# Shaping a minibinder against a bacterial ACT domain protein

This site posed a problem of mixed chemistry. It lay mostly on β-strands, with threonines, a methionine and a tryptophan alongside a run of acidic residues. A binder had to cover the nonpolar patches without stranding charges or backbone groups that would otherwise be satisfied by water.

The target was a bacterial ACT domain-containing protein: MIAEPAAKPRTIVVRYEHAIDALDRVASILRRQRVRAEAFTAVASHDRATVQATIMFDSTDKTAARIVALLGRQVGVLAVEDWTSQTEDEADNGDDDSRL

The starting design was a 93-residue minibinder: SLVEKLAIRLKGGFILIYLEEKDGKLTLTLQPFFMTEEKFEKRMKKLKKIIKKMLKENKASATDEEIDSFLEETKERLKENPNVSLSLPVKNN

This is the structural model for those sequences.
Amino acid sequence: MIAEPAAKPRTIVVRYEHAIDALDRVASILRRQRVRAEAFTAVASHDRATVQATIMFDSTDKTAARIVALLGRQVGVLAVEDWTSQTEDEADNGDDDSRL
Amino acid sequence: SLVEKLAIRLKGGFILIYLEEKDGKLTLTLQPFFMTEEKFEKRMKKLKKIIKKMLKENKASATDEEIDSFLEETKERLKENPNVSLSLPVKNN
């Protein structure tokens, strides 16, 4: 019996040109890949020419790789990075030792 | 050029931490998002440990005093804005 690969916490950081429809194109990729974002931020650069979006979700390696590839093919996307993620269950509890 | 990066997912917020090299200088950046001063303060000890580990693993260092001041300033800025970006120049070992 072979178990399916488990979903793991992912953080993908995308930098893209600040076009009116750019955010919609990014979000549409998540929707089509059936990914539920746990967090999504988009912050424009100082000169407002580019945007850095941070997307957090749980997925398998295969789905994360597909999302990275799809984002990288979008017009106006300058960089796509998969960052190391960790989940911290104890944010409001004050526990200091869960990471070690 | 991005040397190292880490994202920490919290309940109701997240923190990005990364180390960049630019023009031969190393800079550590901390970006809490959707973060309150109270939630950040509860994590400062853990964040200090994480920062020290990240610097050590990448042949870099900062003094305890520099890291403590950096985290205190970040906390102060969180009083006014739940989304903060602050950077600390660090030593290349």

Every structure and binding outcome here was computed, and none was measured. Each candidate was built from the best design so far, called the reference, and compared with it. Mutations always refer to the binder.

## 1. R9K and L47M

Carrying R9K and L47M, the binder was predicted to bind about as well as the reference, so neither was kept. On the binder's first strand, R9 had packed against target P9, E38 and M56, formed a salt bridge with D58, and hydrogen-bonded to the backbone of F57, Q86 and E88. Lysine made only a salt bridge with target E38. Position 47, in the first helix, had no stable contact either way. The contacts did not explain why losing so much cost so little.

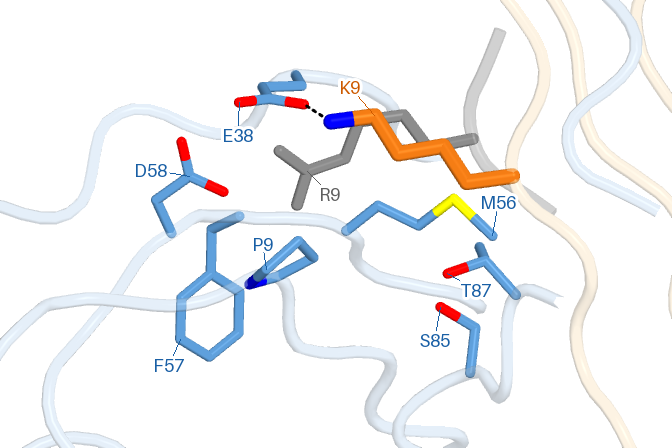
R9K near target P9, E38, M56 and D58, with the old side chain gray, the new one orange and target residues blue. Dashes in these pictures mark polar contacts in a single prediction; the text counts only contacts that most of the models share.

## 2. K5R and K39L

With K5R and K39L, the modelled binder bound much as before, and the reference stood. Arginine lay against target W83 just as lysine had, consistent with both offering a long, positively charged side chain to an aromatic ring. Helix position 39 stayed out of steady contact. A new salt bridge between binder K49 and target D95 brought no evident benefit.

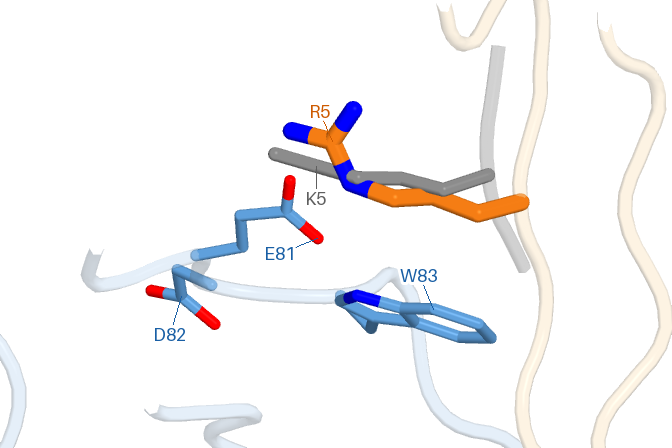
K5R beside target E81, D82 and W83.

## 3. K5Y, R9K, I17T and K42E

Four changes were made: K5Y, R9K, I17T and K42E. The predicted result was a decline in binding, with no reliable pose, and all were dropped. Binder K5 had rested on target W83, I17 had only grazed it, and K42 had no lasting contact. R9K had been tolerated in candidate 1, which cast suspicion on the others or on the combination. Removing two positive charges near an acidic target may have hurt, as may making the second strand more polar.

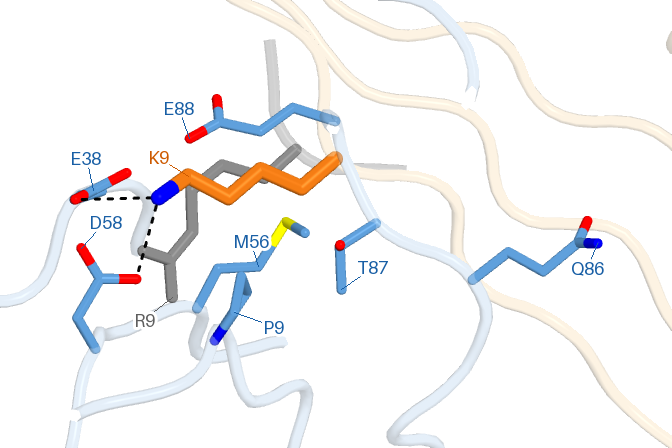
R9K with target P9, E38, M56, D58 and E88.

## 4. R9M and K39Q

With R9M and K39Q, predicted binding went down, and the pair was discarded. Methionine kept much of arginine's length but could not form the salt bridge with target D58. Since position 39 had no steady contact and had accepted leucine, the lost charge at position 9 was the likelier cause. That remained an inference, as the complex could not be modelled with confidence.

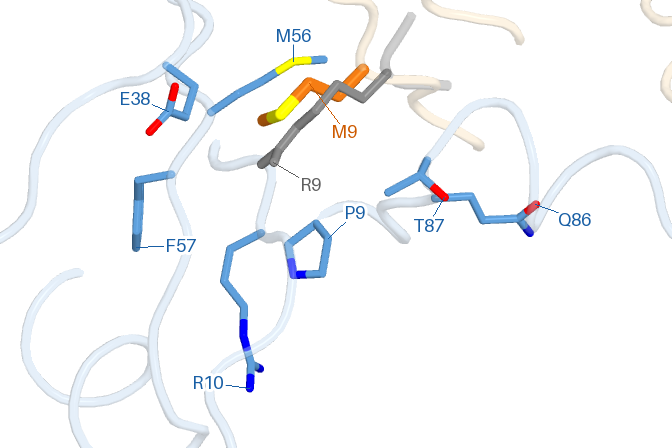
R9M near target P9, E38, M56 and F57.

## 5. L2W and A7Q

L2W and A7Q undermined the computed interaction and were not kept. Binder L2 had brushed target E81 and W83, while A7 packed on T11 and paired its backbone with T84 and Q86. Both replacements were larger, and a long polar glutamine might have fitted poorly between closely paired strands. No dependable pose emerged to separate their effects.

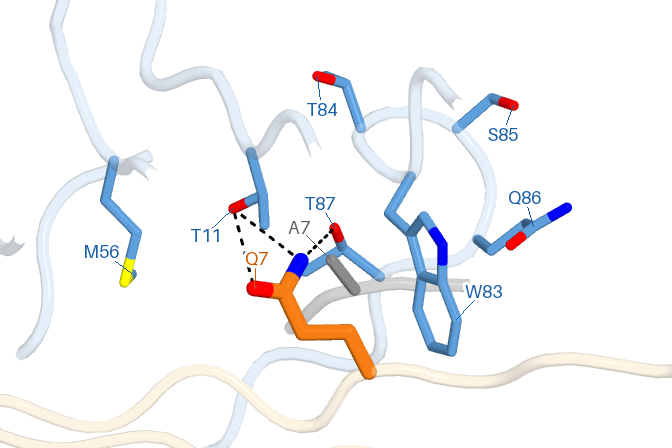
A7Q among target T11, W83, T84 and Q86.

## 6. I8P

In silico, I8P lowered affinity and left no credible pose, so it was rejected. The isoleucine had made only glancing contact with target M56, Q86 and E88, but it sat between binder A7 and R9, both of which hydrogen-bonded to the target backbone. Proline lacks an amide hydrogen and restricts backbone geometry, so it probably distorted the pairing strand.

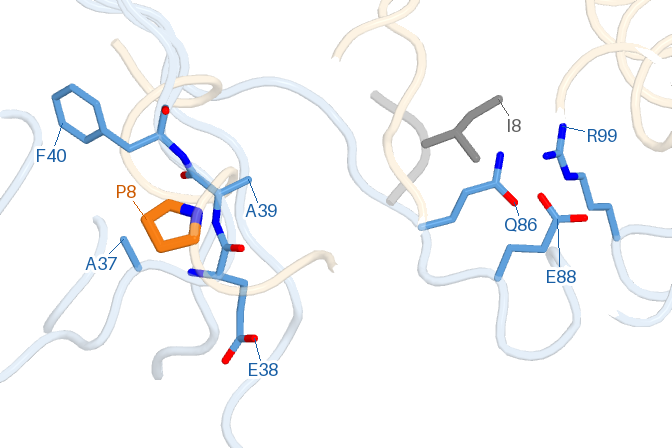
I8P laid onto the earlier design's pose, near target E38, A39, Q86 and E88.

## 7. F34N

Carrying F34N, the binder was essentially unchanged in predicted binding, and the reference stayed. In a binder loop, F34 had packed on target T41. Asparagine made no consistent contact, and the pose shifted. The ring therefore seemed dispensable in this background, although the new pose might have compensated for its loss.

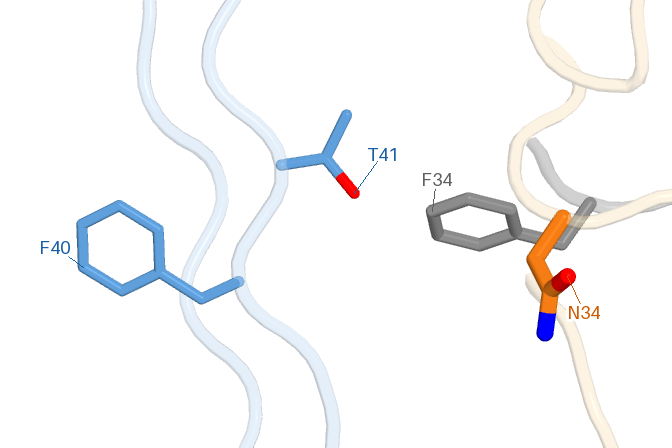
F34N beside target F40 and T41.

## 8. R9H, L16I, F34M and L47R

Given R9H, L16I, F34M and L47R, the binder was expected to bind less readily, and none was retained. Histidine is shorter than arginine and mostly neutral, making it a poor partner for target D58. On the second strand, binder L16 had covered target T54 and W83, a fit that β-branched isoleucine could have disturbed. F34 had touched target T41, and L47 had no regular partner. Without a trustworthy pose, no single mutation could be blamed.

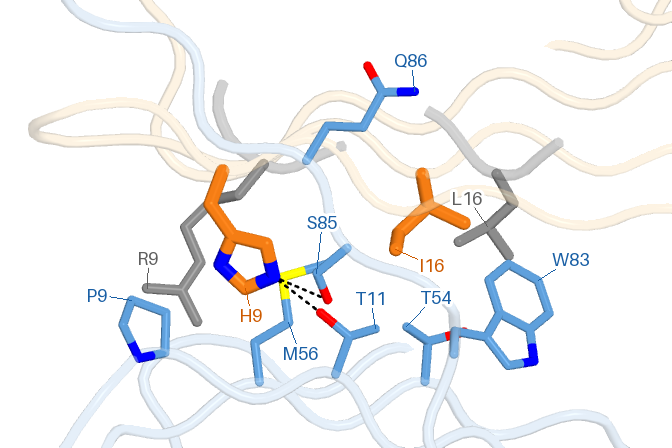
R9H and L16I with target P9, T54, M56 and W83.

## 9. L2I and L6F

Two changes were made to the first strand: L2I and L6F. The outcome was a large predicted improvement, and this became the reference. Both leucines had only skimmed the target around W83. Now I2 packed on target R15 and F6 on E88, presumably against the nonpolar stems of those charged side chains.

The pose also shifted. Binder K5 gained a salt bridge with target E81 and contact with Q86, A7 exchanged target T11 for T87, and R9 left E38. The backbone pairing moved along the target too, with A7 bonding to Q86 and E88, and R9 reaching E90. This realignment may have mattered more than either new side-chain contact.

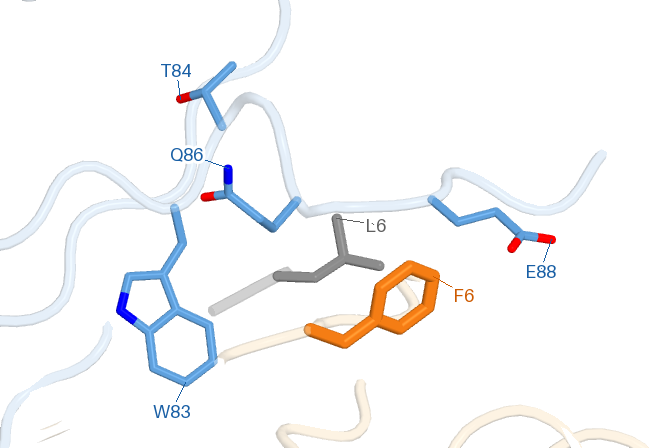
L6F near target W83, T84, Q86 and E88.

## 10. L10R, G12I, Y18W and F34N

With L10R, G12I, Y18W and F34N, predicted binding fell sharply, no convincing pose remained, and the set was dropped. Binder L10 had packed on target E90, and F34 on T41. Y18 had packed on target W83 and hydrogen-bonded to Q52, but tryptophan lacks tyrosine's hydroxyl. G12 had no steady contact, though its loop may have needed glycine's flexibility. Any of these could have contributed, including F34N, which had been tolerated only in an earlier background.

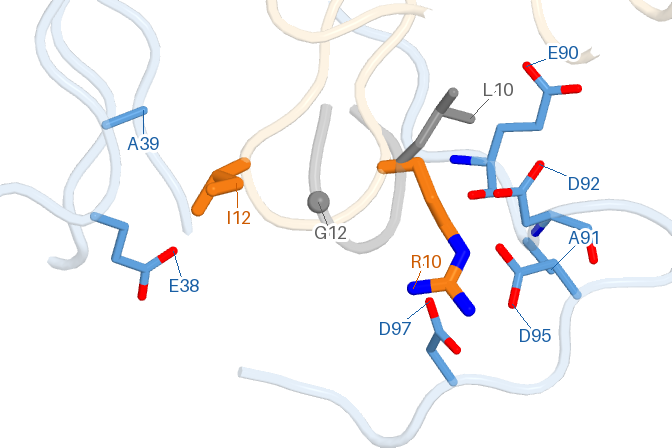
L10R and G12I near target E38, A39, E90 and D92.

## 11. I8L

I8L left the strength of the modelled interaction about the same and was not adopted at this point. Position 8 traded packing on target E90 for packing on E88, and binder K46 lost its salt bridge with E90. Unlike proline, leucine preserved a normal strand backbone, which probably explained why it was tolerated.

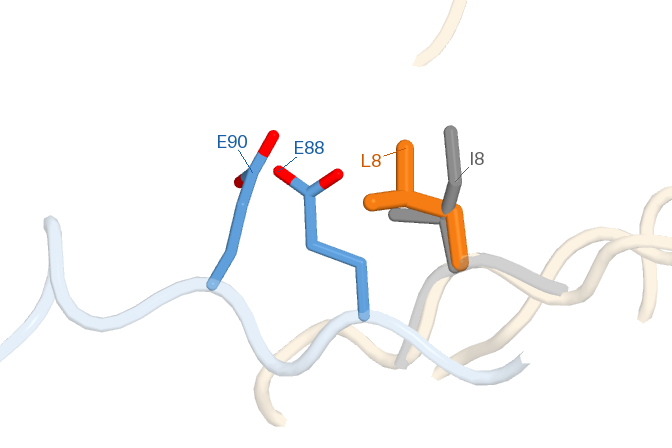
I8L beside target E88 and E90.

## 12. F6L

In silico, F6L lowered affinity greatly, so the reference kept its phenylalanine. Leucine packed on target Q86 instead of E88, and binder A7 returned from target T87 to T11. Binder R9 lost its backbone bond to target E90, and Y18 its hydrogen bond to Q52. The strand appeared to slip back toward its original alignment, suggesting that F6 had held the new one and that L2I alone could not.

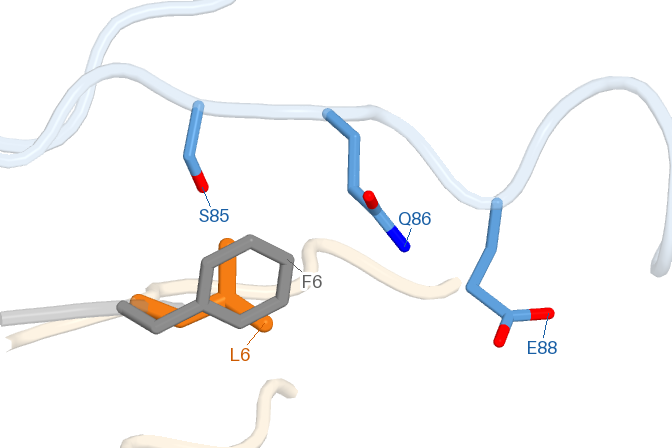
F6L near target S85, Q86 and E88.

## 13. F6L, A7V, I8L and K56S

Carrying F6L, A7V, I8L and K56S, the binder improved in predicted binding, and all four entered the reference. This time L6 stayed on target E88. V7 preserved the backbone bonds to target Q86 and E88 and the packing on T87, and added contact with W83, which binder I2 now reached as well. L8 only brushed target E88, helix position 56 had no steady contact before or after, and binder K46 lost its salt bridge with E88.

Valine favors strands and offers more nonpolar surface than alanine, so it plausibly secured the alignment in place of F6. It was never tested alone, but the same F6L mutation clearly fared differently in different company.

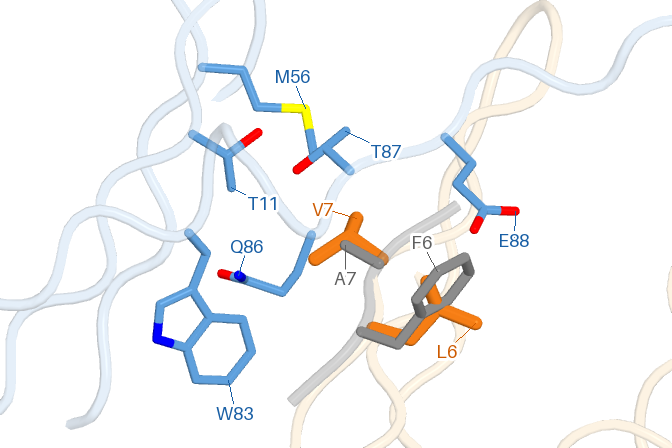
A7V and F6L with target W83, Q86, T87 and E88.

## 14. P32A

With P32A, the binder was predicted to bind more readily and became the reference. Neither residue made steady contact with the target, so direct contacts did not explain the gain. Replacing proline may have regularized the binder's third strand, where neighboring F33 lay on target T41 and V43.

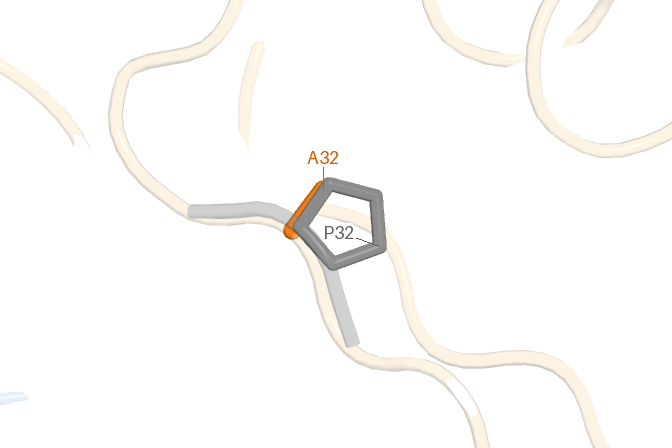
P32A, with no target residue close enough to be drawn.

## 15. F14L

A single change was made, F14L. Predicted binding declined, and phenylalanine stayed. From the second strand, its ring had spanned target A39, T41, T54 and M56, whereas leucine reached only M56. Binder Q31 also lost its hydrogen bond to target Q52. This patch apparently needed breadth as well as hydrophobicity.

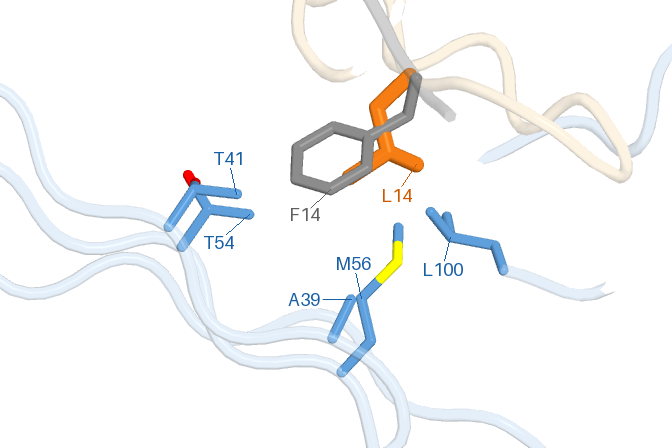
F14L against target A39, T41, T54 and M56.

## 16. I2V and F34T

With I2V and F34T, computed binding went down, and neither was kept. The shorter valine still touched target W83 but no longer R15. Threonine lost the loop's packing on target T41, and the bond from binder Q31 to target Q52 disappeared. Candidate 7 had tolerated losing F34, hinting at I2V as the cause, but that background was different.

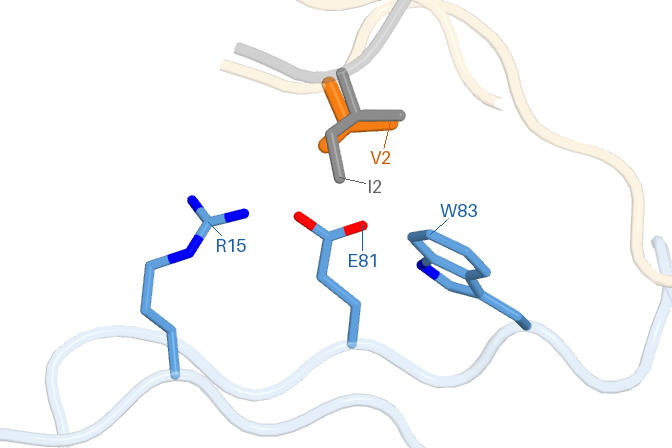
I2V near target R15, E81 and W83.

## The final design and what the target wanted

The best design was candidate 14, which carried L2I, A7V, I8L, P32A and K56S, with position 6 back at leucine. It had a confidently modelled interface and was predicted to bind far better than the start.

Its sequence was: SIVEKLVLRLKGGFILIYLEEKDGKLTLTLQAFFMTEEKFEKRMKKLKKIIKKMLSENKASATDEEIDSFLEETKERLKENPNVSLSLPVKNN

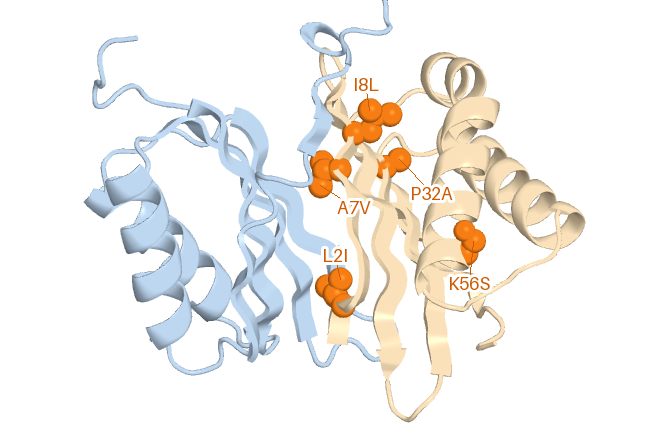
The whole final complex, with the target pale blue, the binder pale orange and side chains that differ from the start as orange spheres.

The predictions favored a first strand whose backbone paired with target Q86, E88 and E90 through binder positions 7 and 9. That alignment held with phenylalanine at position 6, or with leucine in the design that also carried V7. Nonpolar cover came from binder I2 on target R15 and W83, V7 on W83 and T87, L16 on T54 and W83, and F33 and F34 around T41. Position 14 had the most direct evidence for needing a broad side chain such as phenylalanine.

The favored design also matched charges, pairing binder K5 with target E81, R9 with D89, R43 and K46 with E90, and E20 with R15. Binder Y18 and Q31 hydrogen-bonded to target Q52. These polar contacts were not individually shown to be essential.

The predictions argued against proline at positions 8 and 32, shrinking F14, and combining L6 with A7. Less certainly, since other mutations came along, they disfavored losing the positive charge at position 9, placing glutamine at 7, or shortening I2.